# Minibinder design against TssJ

The target is the type VI secretion system lipoprotein TssJ from Amaricoccus.

Target sequence: MTMRRRDFLVTAAASGLLAGCGGDEPPPPPGPTIVNVMVTGTPGMNPGPDGTDRPLTLFLLRLKETTAFEAADLYAAQADPAAAAGAGLIGMDQLVIPPGGSGAKSLTFEPEATALGLLAFPRDPAGRVWRLVAPVTPHQVTTAKVTLGPGGIVLEMS

Starting binder sequence: MEEEIRELMRMAEELIKNPKDEKLQKKMQDALEEFLDIFGKKLGKKTLQELEDAFNDGIIFLDEKYFDDFHFVLSRALNIVKRAEQ

Computed backbone of the complex, before any changes:
Amino acid sequence: MTMRRRDFLVTAAASGLLAGCGGDEPPPPPGPTIVNVMVTGTPGMNPGPDGTDRPLTLFLLRLKETTAFEAADLYAAQADPAAAAGAGLIGMDQLVIPPGGSGAKSLTFEPEATALGLLAFPRDPAGRVWRLVAPVTPHQVTTAKVTLGPGGIVLEMS
Amino acid sequence: MEEEIRELMRMAEELIKNPKDEKLQKKMQDALEEFLDIFGKKLGKKTLQELEDAFNDGIIFLDEKYFDDFHFVLSRALNIVKRAEQ
Repeated sequence: MTMRRRDFLVTAAASGLLAGCGGDEPPPPPGPTIVNVMVTGTPGMNPGPDGTDRPLTLFLLRLKETTAFEAADLYAAQADPAAAAGAGLIGMDQLVIPPGGSGAKSLTFEPEATALGLLAFPRDPAGRVWRLVAPVTPHQVTTAKVTLGPGGIVLEMS
Repeated sequence: MEEEIRELMRMAEELIKNPKDEKLQKKMQDALEEFLDIFGKKLGKKTLQELEDAFNDGIIFLDEKYFDDFHFVLSRALNIVKRAEQ
């Protein structure tokens, strides 16, 4: 994973110093929108037929609108996650979480991408949260703490 | 490309029926790489990335012998190539 210039440009110094030092100078451009996704798998996240958990993929969608994503049918979304978001999809990433494992991915949100969509499709989705959406605060570095467990996806934005 | 993905799915169905066939399991791993070698240059950058991500998921299931999950990942790959060929 190569460090991108966008990630490097998340700087408090540029924003703070220009705004504080100069009064007469134009304010600095707003900083990038970054969501640091941290994922933990817990027991019961994806039991197979033998009762043992299997790996589970978490799909991470950057969305400009959420209507199609929130209306998507479970089976259609499972078959083609990118298509489930319809015209609202700006980009999609994914992480495979082994049982008891963890993963992390830093997402840079385009200016028009205003929401984070999450999808996960355990083998038995009944009673489990397989879809979530959360608004993303622009020009901030946010942590999205995701837990995959017997109830499905749990998300805490901070 | 669609027919080649369907052939991969048929091989996965054989692995479901014969889960101890490690030669076929290895052949499947090689076939995924070969598919990308042959067809990767014909795909747009976005489609290629989607397919590579799906195949990377597939390798994880295939290595752990979760052949039913692997078959499902291939059905997702089929939908990716169908969209690309429209």

Every structure and binding effect described here is predicted by computation, not measured.

## Trial 1: Lys46Leu

Lys46Leu is predicted to be very harmful. The binder's Lys46, in helix 3, has no consistent contact with the target, yet with leucine there the model cannot place the binder reliably. The contacts do not explain the loss.

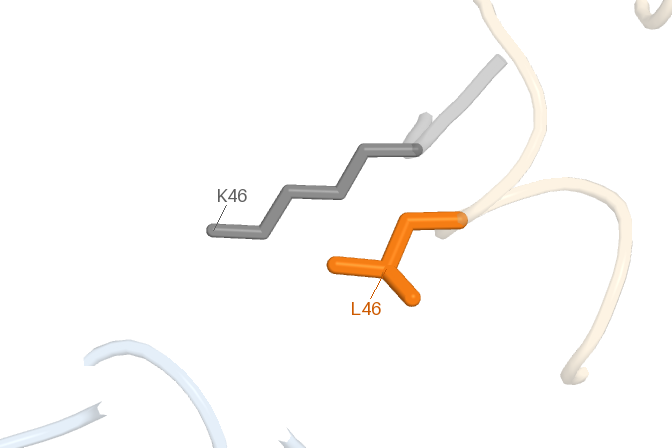
Lys46Leu laid onto the earlier pose, with the old side chain gray and the new one orange; target residues, blue in close-ups, are too distant to be drawn here. The close-ups each come from a single predicted structure, whose polar contacts are dashed; the text counts only contacts that most of the models share.

## Trial 2: Ala54His

With Ala54His, computed binding goes up sharply, and the edit is carried forward. Alanine in helix 3 only grazes the target's Gln94, a strand residue, whereas histidine hydrogen-bonds to it. The longer, polar side chain probably helps by reaching a partner that a methyl group cannot bond with.

Elsewhere, the binder's Arg76 gains a hydrogen bond to the backbone of target Gln78. The binder's Glu50 settles against target Met92, though it also comes near the like-charged target Asp80.

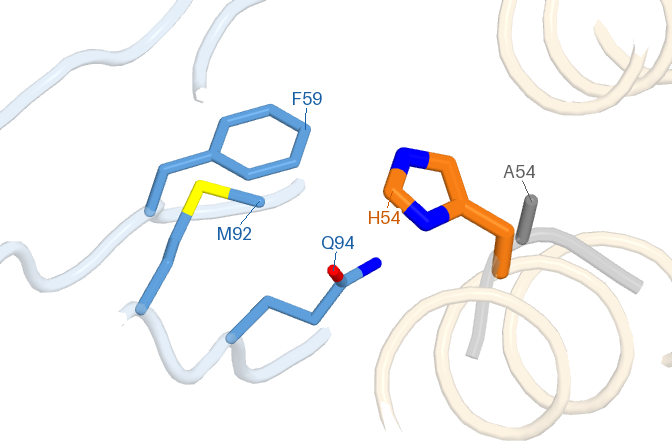
Ala54His with target Phe59, Met92 and Gln94.

## Trial 3: Ile60Arg

Ile60Arg makes the modelled interaction much weaker. Both side chains lie against the target's Val96 from helix 3, and the binder's Asp53 even loses its unfavorable proximity to target Asp93. A plausible reason for the drop is that a flexible, charged arginine suits valine less well than a compact hydrophobic side chain does.

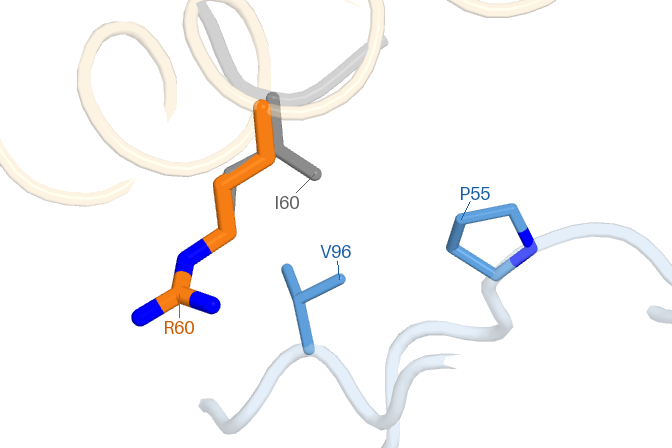
Ile60Arg with target Pro55 and Val96.

## Trial 4: Asp53Asn

Asp53Asn leaves computed binding about the same and is not kept. Asparagine preserves the contact from helix 3 to target Gln94 and removes the like-charge pairing with target Asp93, while the binder's His54 gains contact with target Phe59. The apparent repulsion seems to cost little.

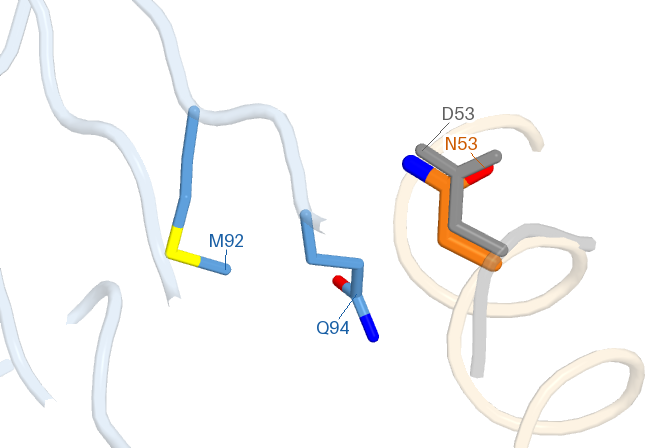
Asp53Asn with target Met92 and Gln94.

## Trial 5: Glu50Met/Ile60Gln/Tyr66His

Glu50Met/Ile60Gln/Tyr66His is predicted to impair binding and is dropped. Met50 stays against target Met92 without the old charge near target Asp80. Gln60 still meets target Val96, and His66, in a binder loop, still meets target Arg54 and Pro55. The binder's Gln49 adds a hydrogen bond to the Met92 backbone.

The partners are preserved, so the cost may lie in a more polar residue at 60 or a smaller ring at 66, but the edits cannot be separated.

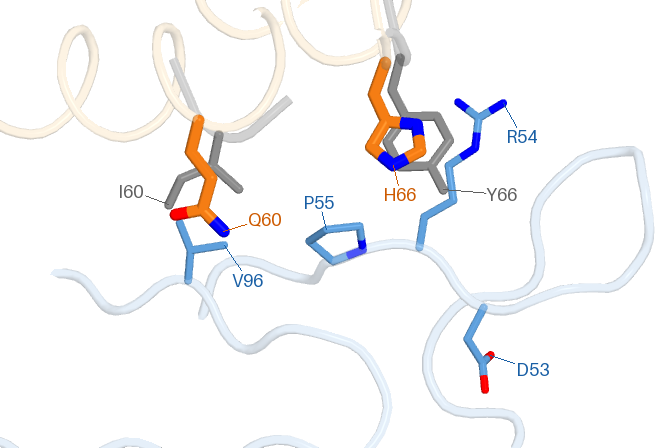
Tyr66His and Ile60Gln with target Asp53, Arg54, Pro55 and Val96.

## Trial 6: Asp57Thr

Asp57Thr is predicted to be helpful and joins Ala54His in the best design so far. The binder's Asp57, in helix 3, hydrogen-bonds to the target's Thr57 and Gln94 and rests against Gln94 and Val96. Threonine keeps the Gln94 bond and the Val96 contact but gives up the bond to target Thr57. The binder's Glu50 also loosens from target Met92.

The gain despite these losses suggests that this uncharged strand surface prefers a small neutral residue, with a hydroxyl for glutamine and a methyl for valine, to a carboxylate that must shed water.

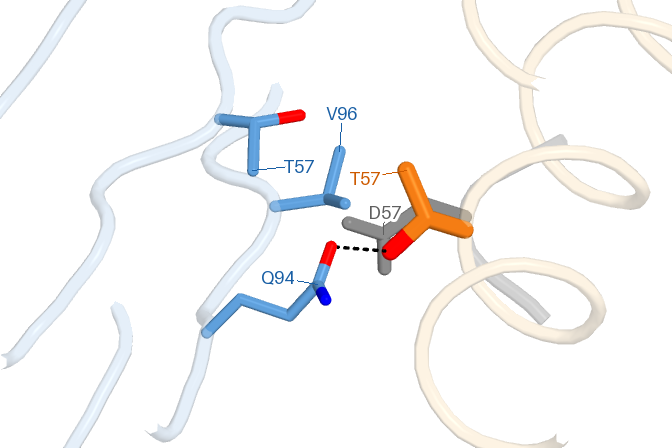
Binder Asp57Thr with target Thr57, Gln94 and Val96.

## Trial 7: His54Asn/Asp69Gln/Arg83Leu

With His54Asn/Asp69Gln/Arg83Leu, the design is far less likely to bind, by the model. In the best design so far, His54 hydrogen-bonds to target Gln94. In helix 4, Asp69 forms salt bridges with target Arg54 and Arg123, and Arg83 forms one with target Asp80. The variant has no dependable placement. Losing charge pairs at both ends of helix 4 is a likely cause, though no single edit can be blamed.

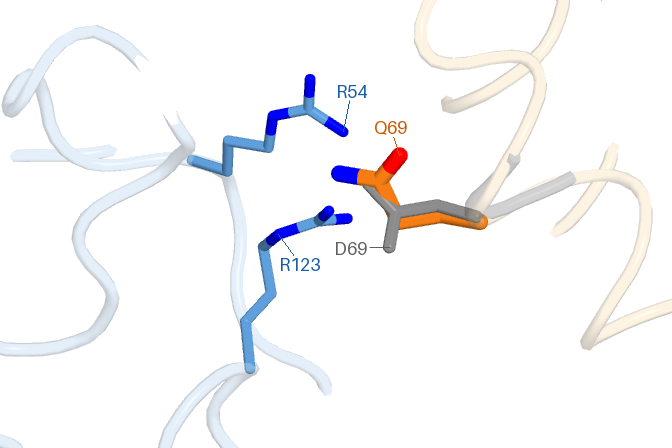
Asp69Gln laid onto the earlier pose, with target Arg54 and Arg123.

## Trial 8: Asp68Ser/Asp69Leu/Arg83Tyr

Computed binding falls steeply with Asp68Ser/Asp69Leu/Arg83Tyr, and the binder's position becomes uncertain. Its Asp68 and Asp69 both pair with the target's loop residues Arg54 and Arg123, and neither serine nor leucine can balance those positive charges. Tyrosine likewise cannot form a salt bridge with target Asp80. These pairs probably help anchor the binder, but their separate contributions remain unresolved.

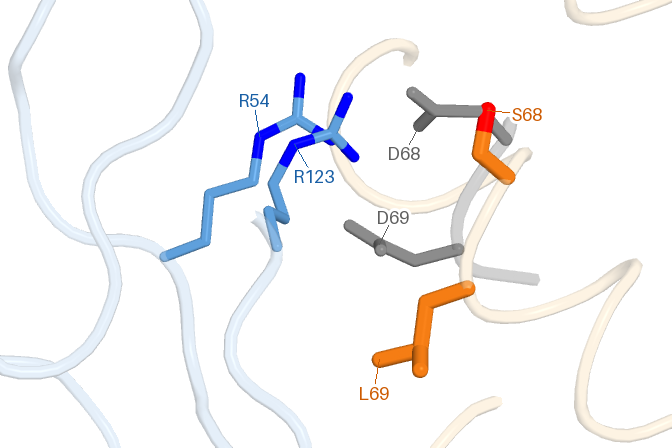
Asp68Ser and Asp69Leu laid onto the earlier pose, with target Arg54 and Arg123.

## Trial 9: Arg76Lys

Arg76Lys is predicted to impair binding severely. From helix 4, arginine lies against the target's Phe59 and Pro81 and hydrogen-bonds to its Gln78 backbone. With lysine, the model finds no trustworthy arrangement. Since the charge is unchanged, the site probably depends on arginine's reach and flat guanidinium group, which can rest on rings while donating hydrogen bonds.

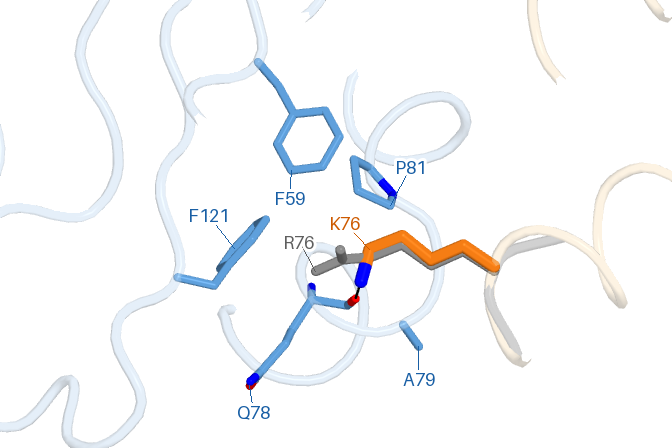
Arg76Lys with target Phe59, Gln78, Ala79, Pro81 and Phe121.

## Trial 10: Phe61Asn

The modelled interaction gets much weaker with Phe61Asn. The phenylalanine in helix 3 sits against target Pro55, while asparagine holds no lasting contact and the binder shifts. Its His54 loses the bond to target Gln94 and moves to Pro55, its Asp53 moves from target Asp93 and Gln94 to Val96, and its Lys46 backbone bonds to Gln94. Aromatic rings stack well on proline, and this one may hold the helix in register.

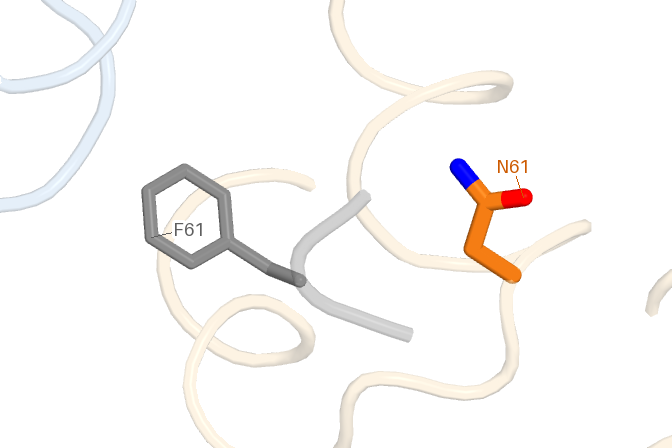
Phe61Asn with the old binder laid onto the new pose and no target residue near enough to draw.

## Trial 11: Lys27Glu

Lys27Glu is predicted to be harmless but brings no gain, and it is not kept. Neither side chain at this helix 2 position engages the target consistently, which is probably why the charge reversal matters so little.

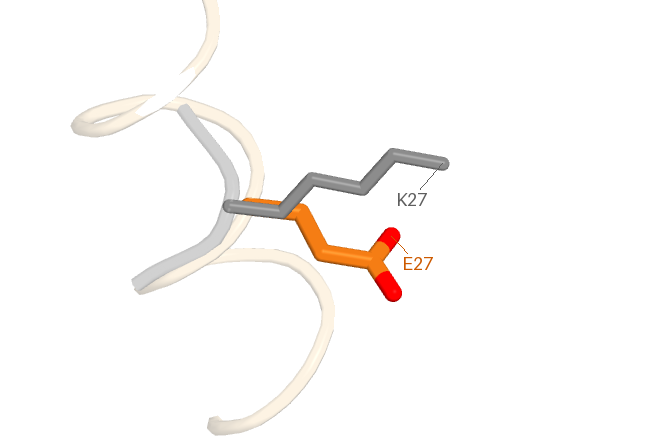
Lys27Glu, with no target residue near enough to draw.

## Trial 12: Phe61Ile

Phe61Ile sends computed binding far down, leaving no credible placement for the binder. Isoleucine is hydrophobic, but it is shorter and branched and offers no flat face to target Pro55. Together with the asparagine result, this suggests that position 61 needs an aromatic ring.

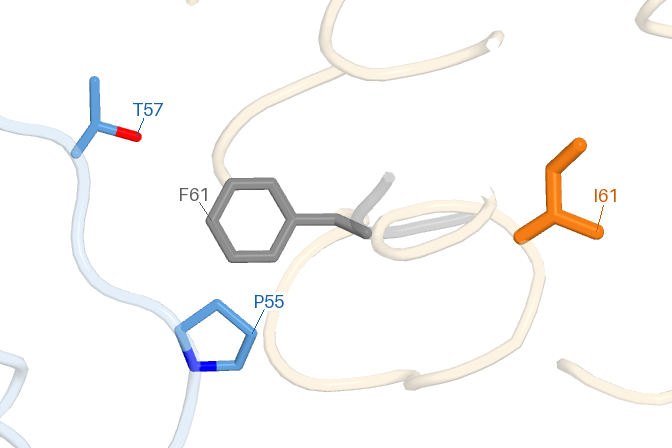
Phe61Ile laid onto the earlier pose, with target Pro55 and Thr57.

## Trial 13: Thr57Lys/Phe61Tyr/Tyr66Asp

Thr57Lys/Phe61Tyr/Tyr66Asp is predicted to be very harmful, and the model cannot settle on a complex. A long, charged lysine replaces the binder's threonine beside target Gln94 and Val96. Position 61 keeps a ring of the kind that meets target Pro55, while position 66 loses the ring that covers target Arg54 and Pro55. Crowding at 57 or lost packing at 66 could be responsible, but this trial isolates neither.

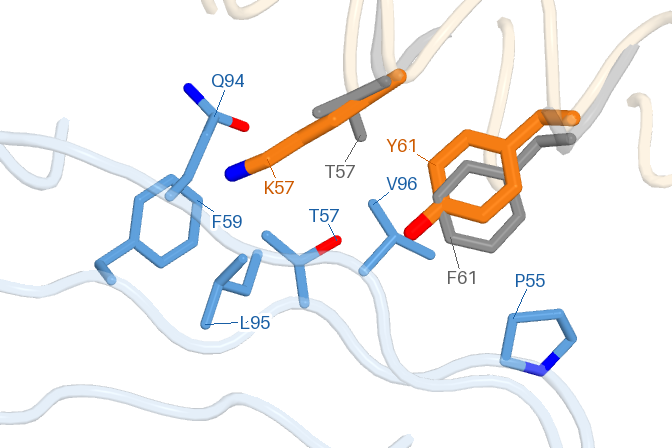
Binder Thr57Lys and Phe61Tyr laid onto the earlier pose, with target Pro55, Thr57, Phe59, Gln94, Leu95 and Val96.

## Trial 14: Asp53Gly

Asp53Gly makes no real difference to computed binding and is set aside. Glycine removes the charge near target Asp93 and only brushes target Gln94. The binder's Glu50, His54 and Phe61 gain contacts with target Ala82, Phe59 and Val96, respectively. As with asparagine, the result suggests that the side chain at 53 contributes little overall.

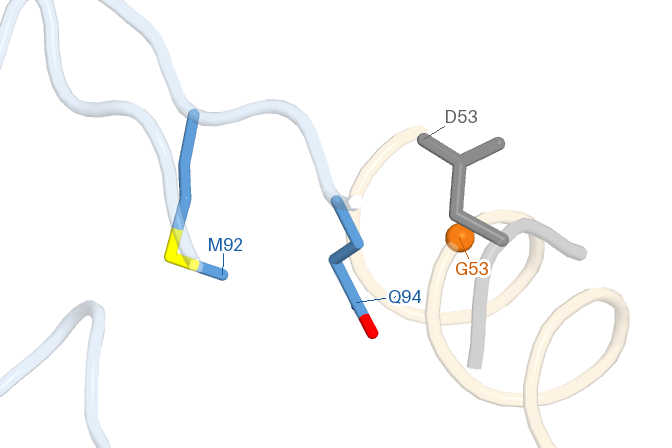
Asp53Gly with target Met92 and Gln94.

## Trial 15: Arg83Tyr

Arg83Tyr makes the design much less likely to bind, by the model. The salt bridge to target Asp80 disappears, and tyrosine finds no stable partner. The binder's Asn79 switches its hydrogen bond from the backbone of target Ala79 to Asp80, evidently without compensating. This single edit points to the charge pair as an important anchor and could account for much of the loss in trial 8.

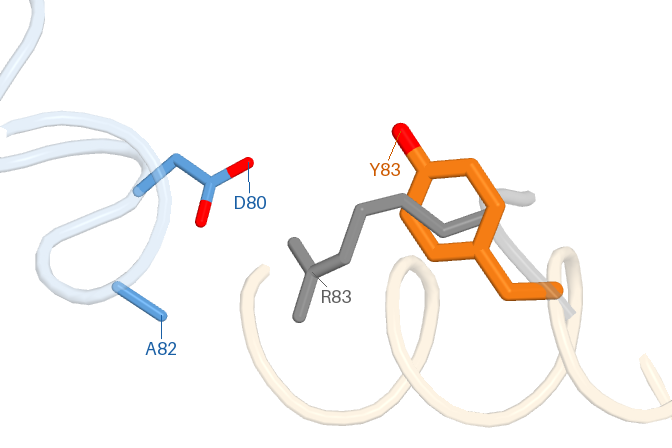
Arg83Tyr with target Asp80 and Ala82.

## Trial 16: Lys46Tyr/Asp53Gly/Arg83Glu

With Lys46Tyr/Asp53Gly/Arg83Glu, the modelled interaction weakens greatly and the binder has no reliable position. The edits remove Lys46, which in the best design so far hydrogen-bonds to the backbone of target Ile90, and put a negative charge where Arg83 pairs with target Asp80. Asp53Gly is neutral alone, so the charge reversal is a likely culprit, though the tyrosine may contribute.

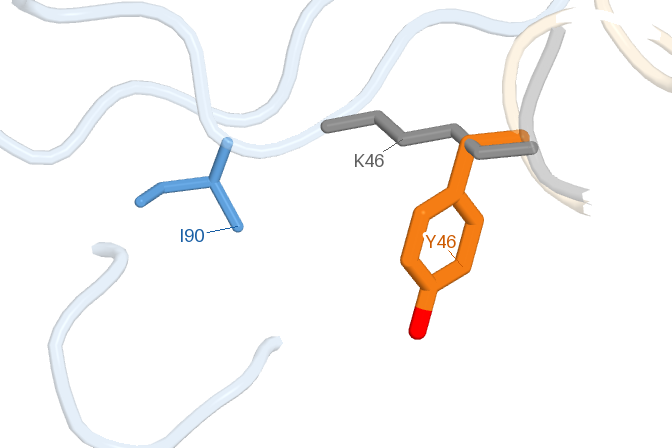
Lys46Tyr laid onto the earlier pose, with target Ile90.

## Trial 17: Lys46Leu/Glu50Ile/Phe61Tyr

Lys46Leu/Glu50Ile/Phe61Tyr is predicted to improve binding, and all three edits are kept. Leu46 gives up the backbone bond and lightly touches target Leu89, Ile90 and Gly91. Ile50 nestles against target Ala82 and Met92, a nonpolar patch that glutamate only skims. Tyr61 retains target Pro55, adds Val96 and hydrogen-bonds to the target's Thr57. The binder's Arg83 also gains contact with target Ala83.

Better hydrophobic packing and the added hydroxyl are plausible reasons, but no edit can be credited alone. Lys46Leu and Phe61Tyr both appear in earlier losing variants, so those losses do not rule them out in other surroundings.

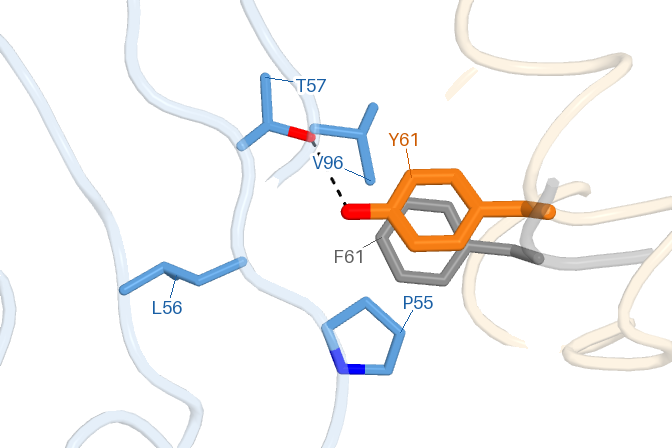
Phe61Tyr with target Pro55, Leu56, Thr57 and Val96.

## The final design

The best design overall comes from trial 17 and carries Lys46Leu/Glu50Ile/Ala54His/Asp57Thr/Phe61Tyr, all in helix 3. Its computed binding is far better than that of the starting design, and its interface is modelled with confidence.

Final binder sequence: MEEEIRELMRMAEELIKNPKDEKLQKKMQDALEEFLDIFGKKLGKLTLQILEDHFNTGIIYLDEKYFDDFHFVLSRALNIVKRAEQ

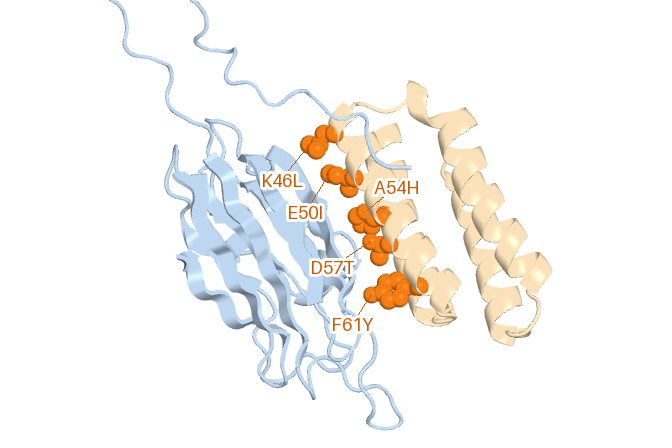
The final complex, with the target pale blue, the binder pale orange and the side chains that differ from the start as orange spheres.

## What this target wants from a binder

Along helix 3, the predictions favor mostly uncharged side chains matched to the target's strands. Histidine at 54 and threonine at 57 hydrogen-bond to target Gln94, isoleucine at 60 suits target Val96, and an aromatic ring at 61 covers target Pro55. Tyrosine at 61 and isoleucine at 50, beside target Ala82 and Met92, are supported only in combination with Leu46. The loop's Tyr66 covers target Arg54 and Pro55, though it is never tested alone.

Along helix 4, the predictions favor the original residues. Arg76 fits against target Phe59 and Pro81, and Arg83 pairs with target Asp80. Asp68 and Asp69 complement target Arg54 and Arg123, although the evidence for them comes from combined edits. Phe72 and Asn79 contact the target's Gln78 to Asp80 stretch but remain untested.

The changes to avoid, by the model, are arginine at 60, a nonaromatic residue at 61, lysine at 76 and loss of the helix 4 salt bridges. The edits tried at binder positions 27 and 53 make little predicted difference on their own, even when they remove an apparent charge repulsion.